Side-chain swaps in a nanobody modelled against a Pseudomonadota multidrug transporter

The target was a protein from Pseudomonadota described as a multidrug transporter, of which this sequence may be a single domain.

Target sequence: MPKTVLHLFHADPSSLQTVPALAERILSAPSGELEVYLFGPAERMLADAEQAEFNSQIDALVKSGARVTTCIGIAQQIGAEAAFRSRNLALESAATAFPRFASEGASVISF

Starting nanobody sequence: DVQLQASGGGSVQAGGSLRLSCVASQNLSSFNALGWYRQVPGSQRERVALINDDKTDYAGSVEGRFTISRDNAKNSIYLQMNNLKPEDSAVYYCRAAYGRSYWGQGTQVTVSS

The predicted pose of the binder on its target:
């Protein structure tokens, strides 16, 4: 079963309504593999304390067993690297992450 | 490749106790989701208890009776099941996940009235 990557860029709330159920179904499959990659404006929302619902949804994805990765460049730029690591978020440059997704044969869905 | 070995199931009378164990083939710190699930024939597998770092979460039907715990030195998670009821009879599966889910083989718990 190929890996699925949910790439969150804009983090549009209506588009994100289905993400928890999709994540659960992928991770329940015997060979299902899920990574969530946050980049751009969505990553900046992670550092925004006023974005409580979004942050709760991302933390729930971590707790469900998804690998959740953010761009290390943005994390360093906004001073959030330590905070993101403490939430069990992985950090990887987009310049290496997207080629990695391709080399893994992943299905990438952008939001 | 991650392997999980579940054990500790058995038959008990209602009101009894059992302790389930699950040993992982690698450090528990490798996973961001650890927990116990159960399944009765003809039904979907359901969440029983989760443990993340030092936080726990329980299904409402078992809260106050079951306790999940972990021992990182032994690569193990446990489920202490007290005040067991016939409704708790099921195959219990442990799960560990980071990007991918790994499941134990299951251990049968049977509670007689």
């Amino acid at each position: 079963m190929p890996k699925t990557v949910l790439h969150l860029f804009h983090a549009d709330p209506s588009s994100l309504q289905t993400v928890p159920a999709l994540a659960e179904r992928i991770l329940s499959a015997p060979s299902g593999e899920l990574e969530v990659y946050l980049f751009g404006p969505a990553e900046r929302m992670l550092a925004d304390a006023e974005q409580a619902e979004f942050n709760s949804q991302i933390d729930a994805l971590v707790k469900s067993g998804a690998r959740v990765t953010t761009c290390i460049g943005i994390a360093q730029q906004i001073g959030a690297e330590a905070a993101f690591r403490s939430r069990n978020l992985a950090l990887e440059s987009a310049a290496t992450a997207f080629p990695r997704f391709a080399s893994e044969g992943a299905s990438v869905i952008s939001f | 490749d991650v392997q999980l070995q579940a054990s500790g199931g058995g038959s008990v009378q209602a009101g009894g106790s059992l302790r389930l164990s699950c040993v992982a083939s690698q450090n528990l710190s490798s996973f961001n989701a650890l927990g116990w699930y159960r399944q009765v024939p003809g039904s979907q597998r359901e969440r029983v208890a989760l443990i993340n770092d030092d936080k726990t979460d329980y299904a409402g039907s078992v809260e106050g009776r079951f306790t999940i715990s972990r021992d990182n030195a032994k690569n193990s998670i446990y489920l202490q099941m007290n005040n067991l009821k016939p409704e708790d009879s099921a195959v219990y599966y442990c799960r560990a996940a980071y990007g991918r889910s790994y499941w134990g083989q299951g251990t049968q718990v049977t509670v007689s009235s």

The site on the target comprised a helix and loop spanning Arg25 to Pro30, the strand residues Glu33 and Leu34, a helix end and loop from Val62 to Arg67, and Met1. Nanobody numbering is sequential and follows no antibody scheme. However plausible they appear, all structures and binding effects described here were computed, not measured.

Initially, binder Asn32 in CDR1 hydrogen-bonded to the backbone of target Val62 and Ala66, and binder Asn52 in CDR2 rested on target Lys63. In CDR3, Arg95, Gly99 and Ser101 bonded to the target backbone, while Ala97, Tyr98 and Arg100 met target Gly65, Arg67 and Glu33, respectively. Each swap was made in the binder, on the best design so far, and judged against it.

The p.Tyr98His design was predicted to be a worse binder than the start. Tyrosine had packed against target Arg67, whereas histidine only grazed target Gly65. The smaller ring may have been a poorer partner for arginine's flat guanidinium group, and new contacts from binder Ala33, Gln44 and Arg45 did not compensate.

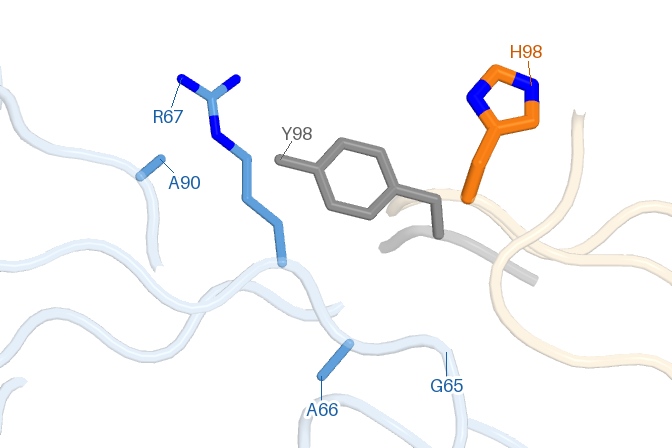
The p.Tyr98His swap beside target Gly65 and Arg67, with the old side chain gray, the new one orange and target residues blue. These views use one predicted model apiece and draw its polar contacts as dashes; the text follows the consensus of the predictions, so the two can differ.

The p.Tyr98Val swap greatly weakened predicted binding. Short, branched valine left target Arg67 and scarcely reached Gly65. The salt bridge from binder Arg100 to target Glu33 also disappeared, suggesting that the effect spread along CDR3.

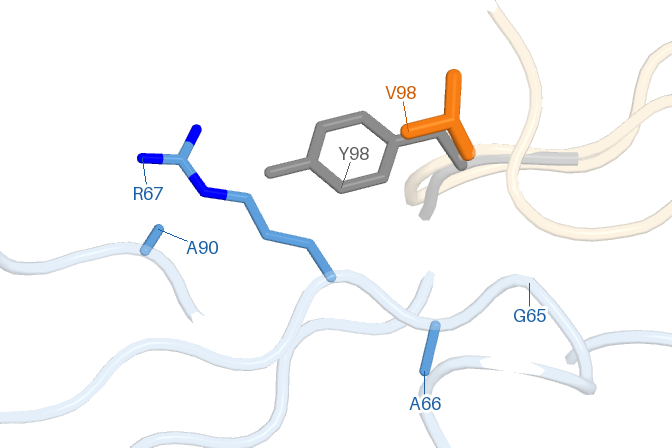
The p.Tyr98Val swap with target Gly65, Ala66 and Arg67.

Modelled binding by the p.Tyr98Glu variant trailed that of the best design so far. Glutamate could in principle have paired with target Arg67, but it merely brushed Gly65, and binder Arg100 again lost its salt bridge. An opposite charge nearby was apparently no substitute for the ring's packing.

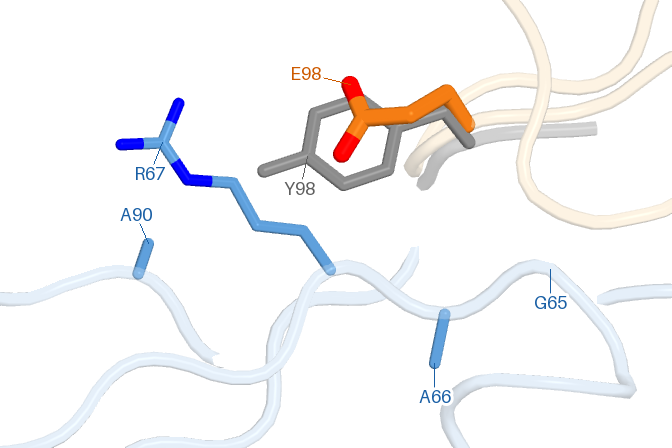
The p.Tyr98Glu swap near target Gly65 and Arg67.

The p.Arg100Ser design was computed to be a poorer binder. Arginine had both packed against target Glu33 and formed a salt bridge with it, while neutral serine offered just a hydrogen bond. The nanobody shifted, and binder Asn32 and Ala97 lost contacts around target Gly65. Arginine's reach and charge may therefore have helped to set the pose.

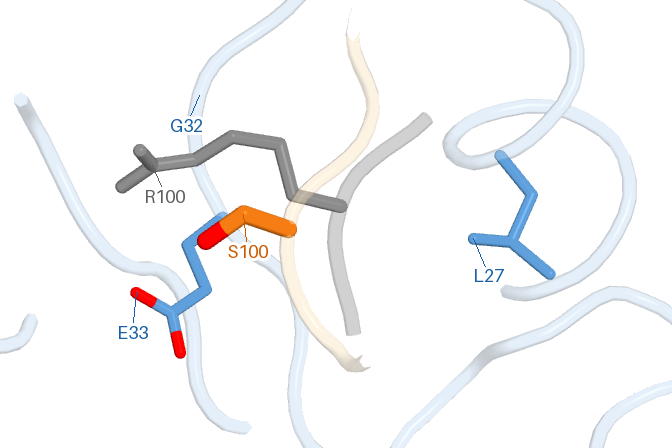
The p.Arg100Ser swap with target Leu27, Gly32 and Glu33.

In the model, p.Tyr98Phe weakened binding. Phenylalanine kept the packing on target Arg67, but binder Arg100 lost its salt bridge and gained contact with target Met1. An aromatic ring alone thus seemed insufficient, although no contact of the missing hydroxyl explained the difference.

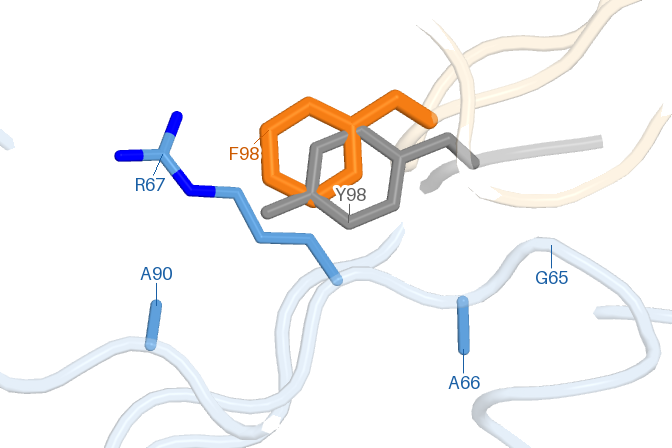
The p.Tyr98Phe swap beside target Ala66 and Arg67.

Expected binding by the p.Tyr98Thr variant fell below that of the best design so far. Threonine gave up target Arg67 for a faint touch on Gly65. Binder Arg100 lost its salt bridge, and binder Asn32 its bond to target Ala66. Every replacement tried thus favored tyrosine, though the contacts did not show why valine had fared worse than similarly shaped threonine.

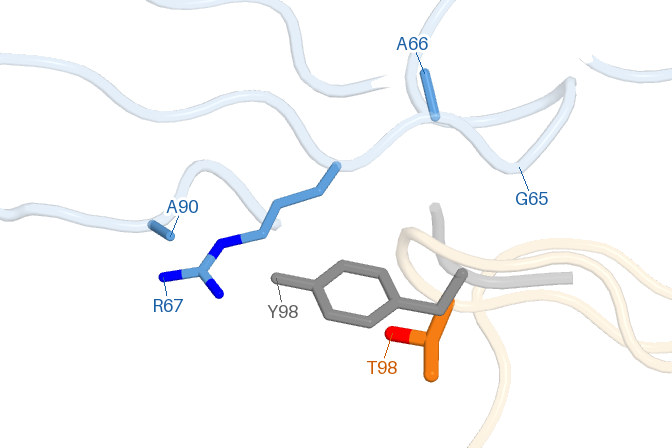
The p.Tyr98Thr swap with target Gly65 and Arg67.

The p.Arg100Tyr design was predicted to be a far worse binder. A bulky, neutral ring replaced the flexible cation that had paired with target Glu33. No reliable pose emerged, so the lost charge pair was a plausible cause that the contacts could not confirm.

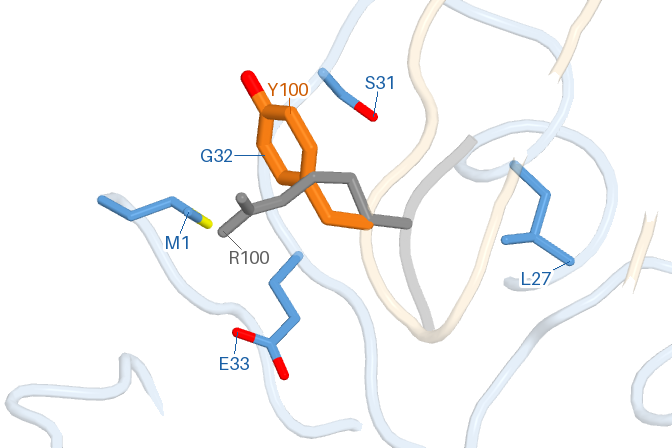
The p.Arg100Tyr swap near target Met1, Leu27 and Glu33.

The p.Asn32Gly swap reduced computed binding. Asparagine had packed on target Val62 and Gly65 besides bonding to the backbone there; glycine only skimmed Val62, Lys63 and Gly65. Binder Ala97 also left target Gly65. An amide suits exposed backbone at a helix end, and its removal probably loosened this patch.

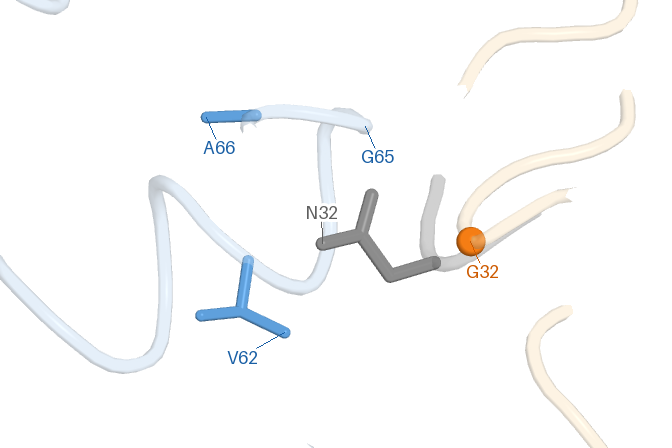
The p.Asn32Gly swap with target Val62, Gly65 and Ala66.

Predicted binding by the p.Ala97Leu variant lagged far behind that of the best design so far. Alanine had sat against target Gly65, and with leucine the complex could not be placed with confidence. A glycine allows a partner to approach closely, so there may have been room for little beyond a methyl group.

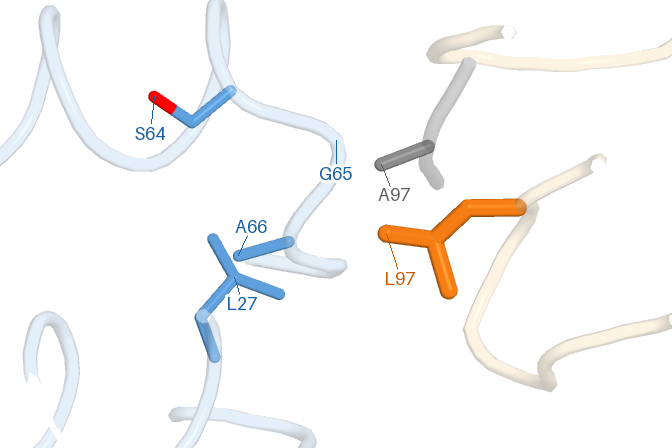
The p.Ala97Leu swap near target Leu27, Ser64 and Gly65.

The p.Arg100Asn design was modelled as a much worse binder. Asparagine still packed on target Glu33 but could not form a salt bridge. Binder Tyr98 lost target Arg67, and binder Asn32 lost Val62 and Ala66. The results for all of these neutral replacements were consistent with a preference for a long, positive side chain.

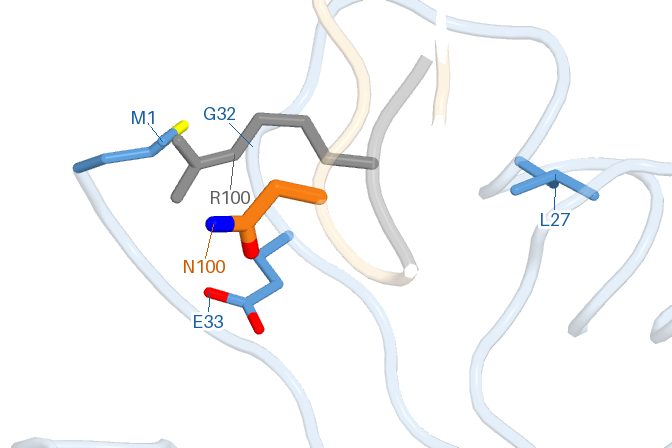
The p.Arg100Asn swap with target Leu27 and Glu33.

The p.Asn32Leu swap was predicted to weaken binding. Leucine, close to asparagine in size but unable to hydrogen-bond through its side chain, packed on target Asn88 instead of the Val62 to Ala66 stretch. Binder Arg100 also lost its salt bridge. Together with the glycine result, this suggested that bulk could not replace the amide.

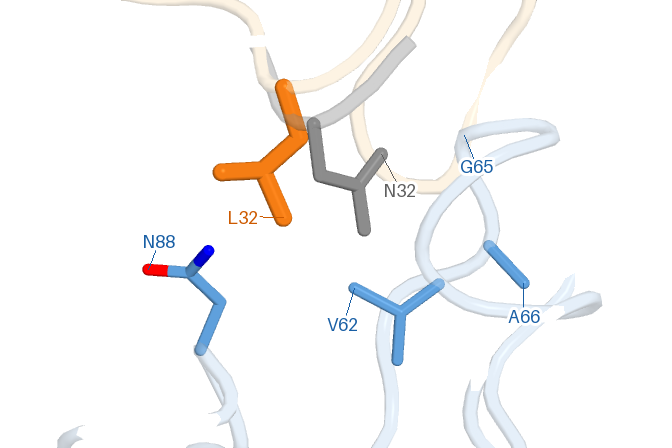
The p.Asn32Leu swap with target Val62, Ala66 and Asn88.

Computed binding by the p.Gly99Gln variant surpassed that of the best design so far. Glycine had made backbone hydrogen bonds to target Leu34 and Gly65. Glutamine kept the Gly65 bond, lost the other, and packed on target Arg67, which binder Tyr98 vacated. Binder Asn32 lost Val62 and Ala66, while binder Ala33, Tyr37 and Gln44 gained target Ser64, Ser28 and Arg25, respectively. Similar gains had accompanied poorer designs, so the new side chain on Arg67 seemed the likelier benefit. This swap was carried forward.

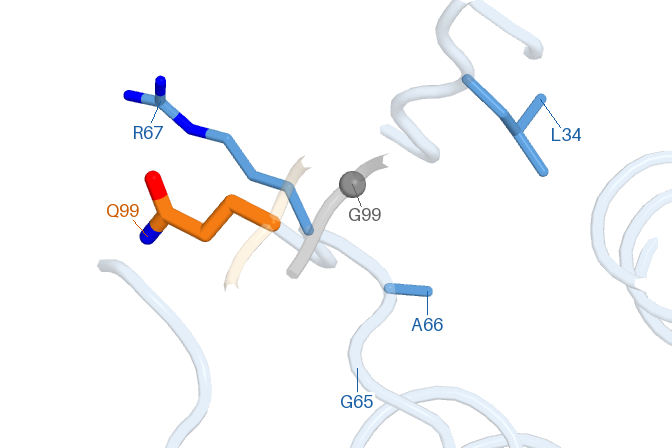
The p.Gly99Gln swap with target Leu34, Gly65 and Arg67.

On the Gln99 background, the p.Ala97Leu design was expected to be a far poorer binder. Alanine had again been lying against target Gly65, and leucine again yielded no dependable pose. The repeated result supported the inference that space here was tight.

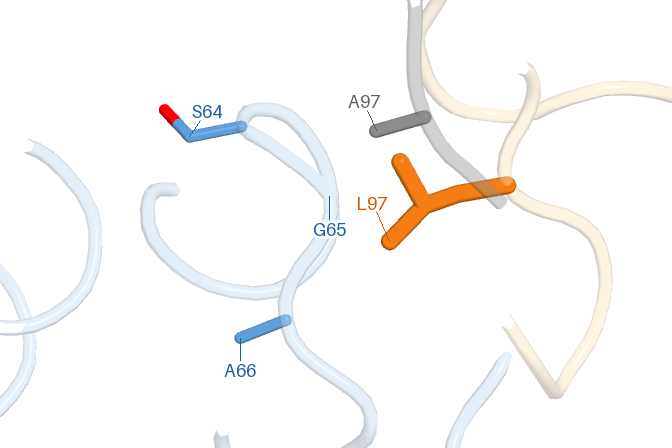
The p.Ala97Leu swap on the Gln99 background, with target Ser64, Gly65 and Ala66.

The p.Gln99His swap improved predicted binding. Like glutamine, histidine bonded through its backbone to target Gly65 and packed on Arg67, so the contacts alone did not explain the gain. Its flat, less flexible ring may have lain more favorably against the arginine. His99 was carried forward.

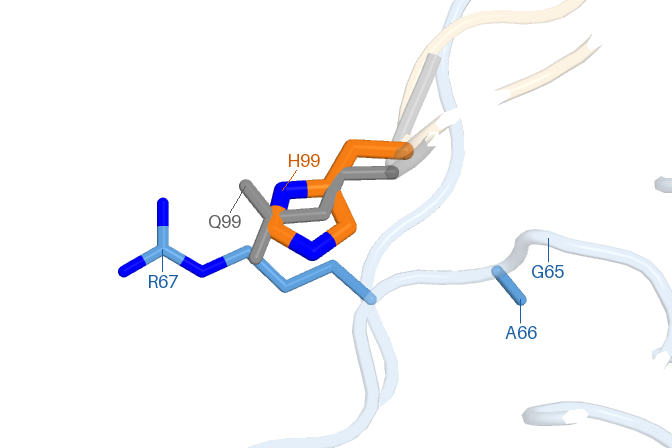
The p.Gln99His swap beside target Gly65 and Arg67.

Modelled binding by the p.Ala33Asn variant fell far short of that of the best design so far. This CDR1 alanine had packed on target Ser64, whereas asparagine gave no trustworthy pose. The larger, polar side chain may have crowded a close approach to the helix end.

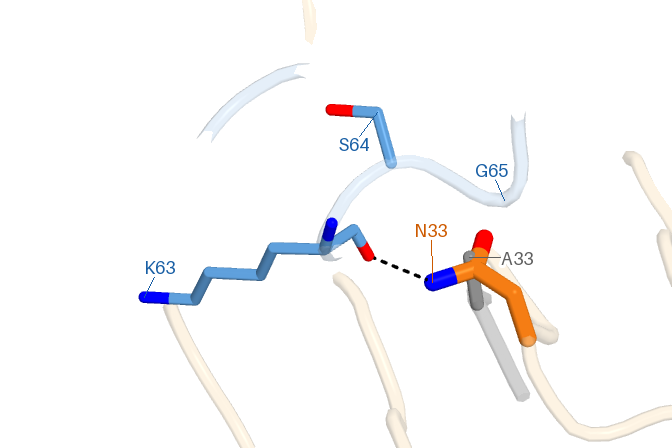
The p.Ala33Asn swap near target Lys63, Ser64 and Gly65.

On the His99 background, the p.Asn32Gly design was predicted to be a much worse binder. Asparagine by then only brushed target Val62, Lys63 and Gly65, and glycine made no consistent contact. So small a change in contacts did not account for so large a loss; asparagine may also have supported the shape of CDR1.

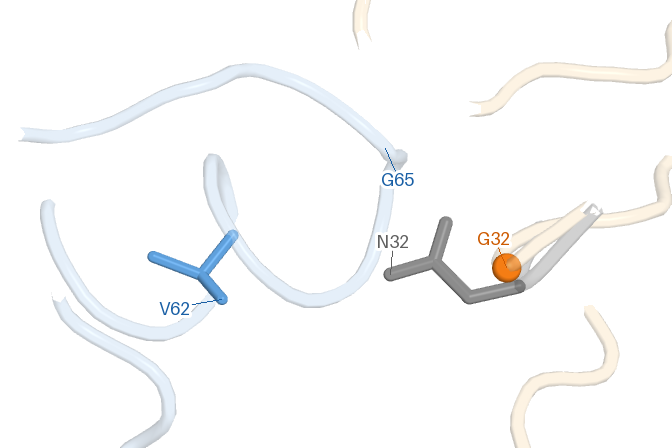
The p.Asn32Gly swap on the His99 background, with target Val62 and Gly65.

The best design overall differed from the start only by p.Gly99His, reached through glutamine. It was predicted to bind far better, with a confidently modelled interface.

Final nanobody sequence: DVQLQASGGGSVQAGGSLRLSCVASQNLSSFNALGWYRQVPGSQRERVALINDDKTDYAGSVEGRFTISRDNAKNSIYLQMNNLKPEDSAVYYCRAAYHRSYWGQGTQVTVSS

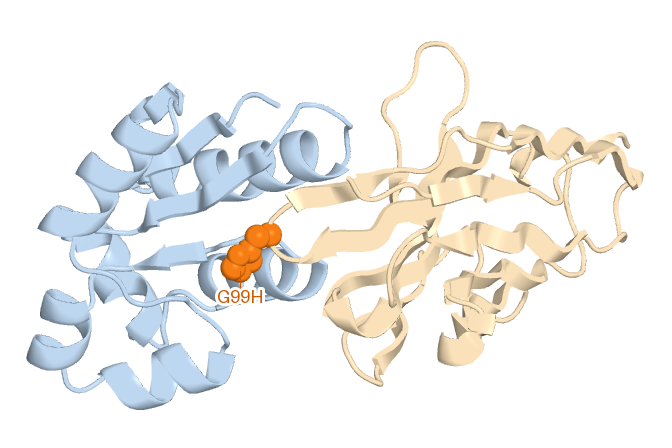
The final complex, with the target pale blue, the binder pale orange and the changed side chain as orange spheres.

Taken together, the predictions favored a binder that held target Gly65 by a backbone hydrogen bond and covered Arg67 from position 99, with histidine preferred to glutamine and glutamine to glycine. Arginine was favored at binder position 100, facing target Glu33, although the final model showed packing there without the salt bridge. Binder Asn52 and Arg95 bonded to the backbone of target Lys63 and Ser64. In the framework, Arg47 bonded to target Ser64, while Tyr37, Gln44, Arg45 and Trp103 covered the target's Arg25 to Pro30 stretch; none of these supporting positions was varied. The predictions also favored small alanines at binder positions 33 and 97, asparagine at 32 and, as tested with Gly99, tyrosine at 98. They argued against added bulk facing target Ser64 and Gly65, against neutral residues opposite Glu33, and against assuming that a residue with few contacts was free to change.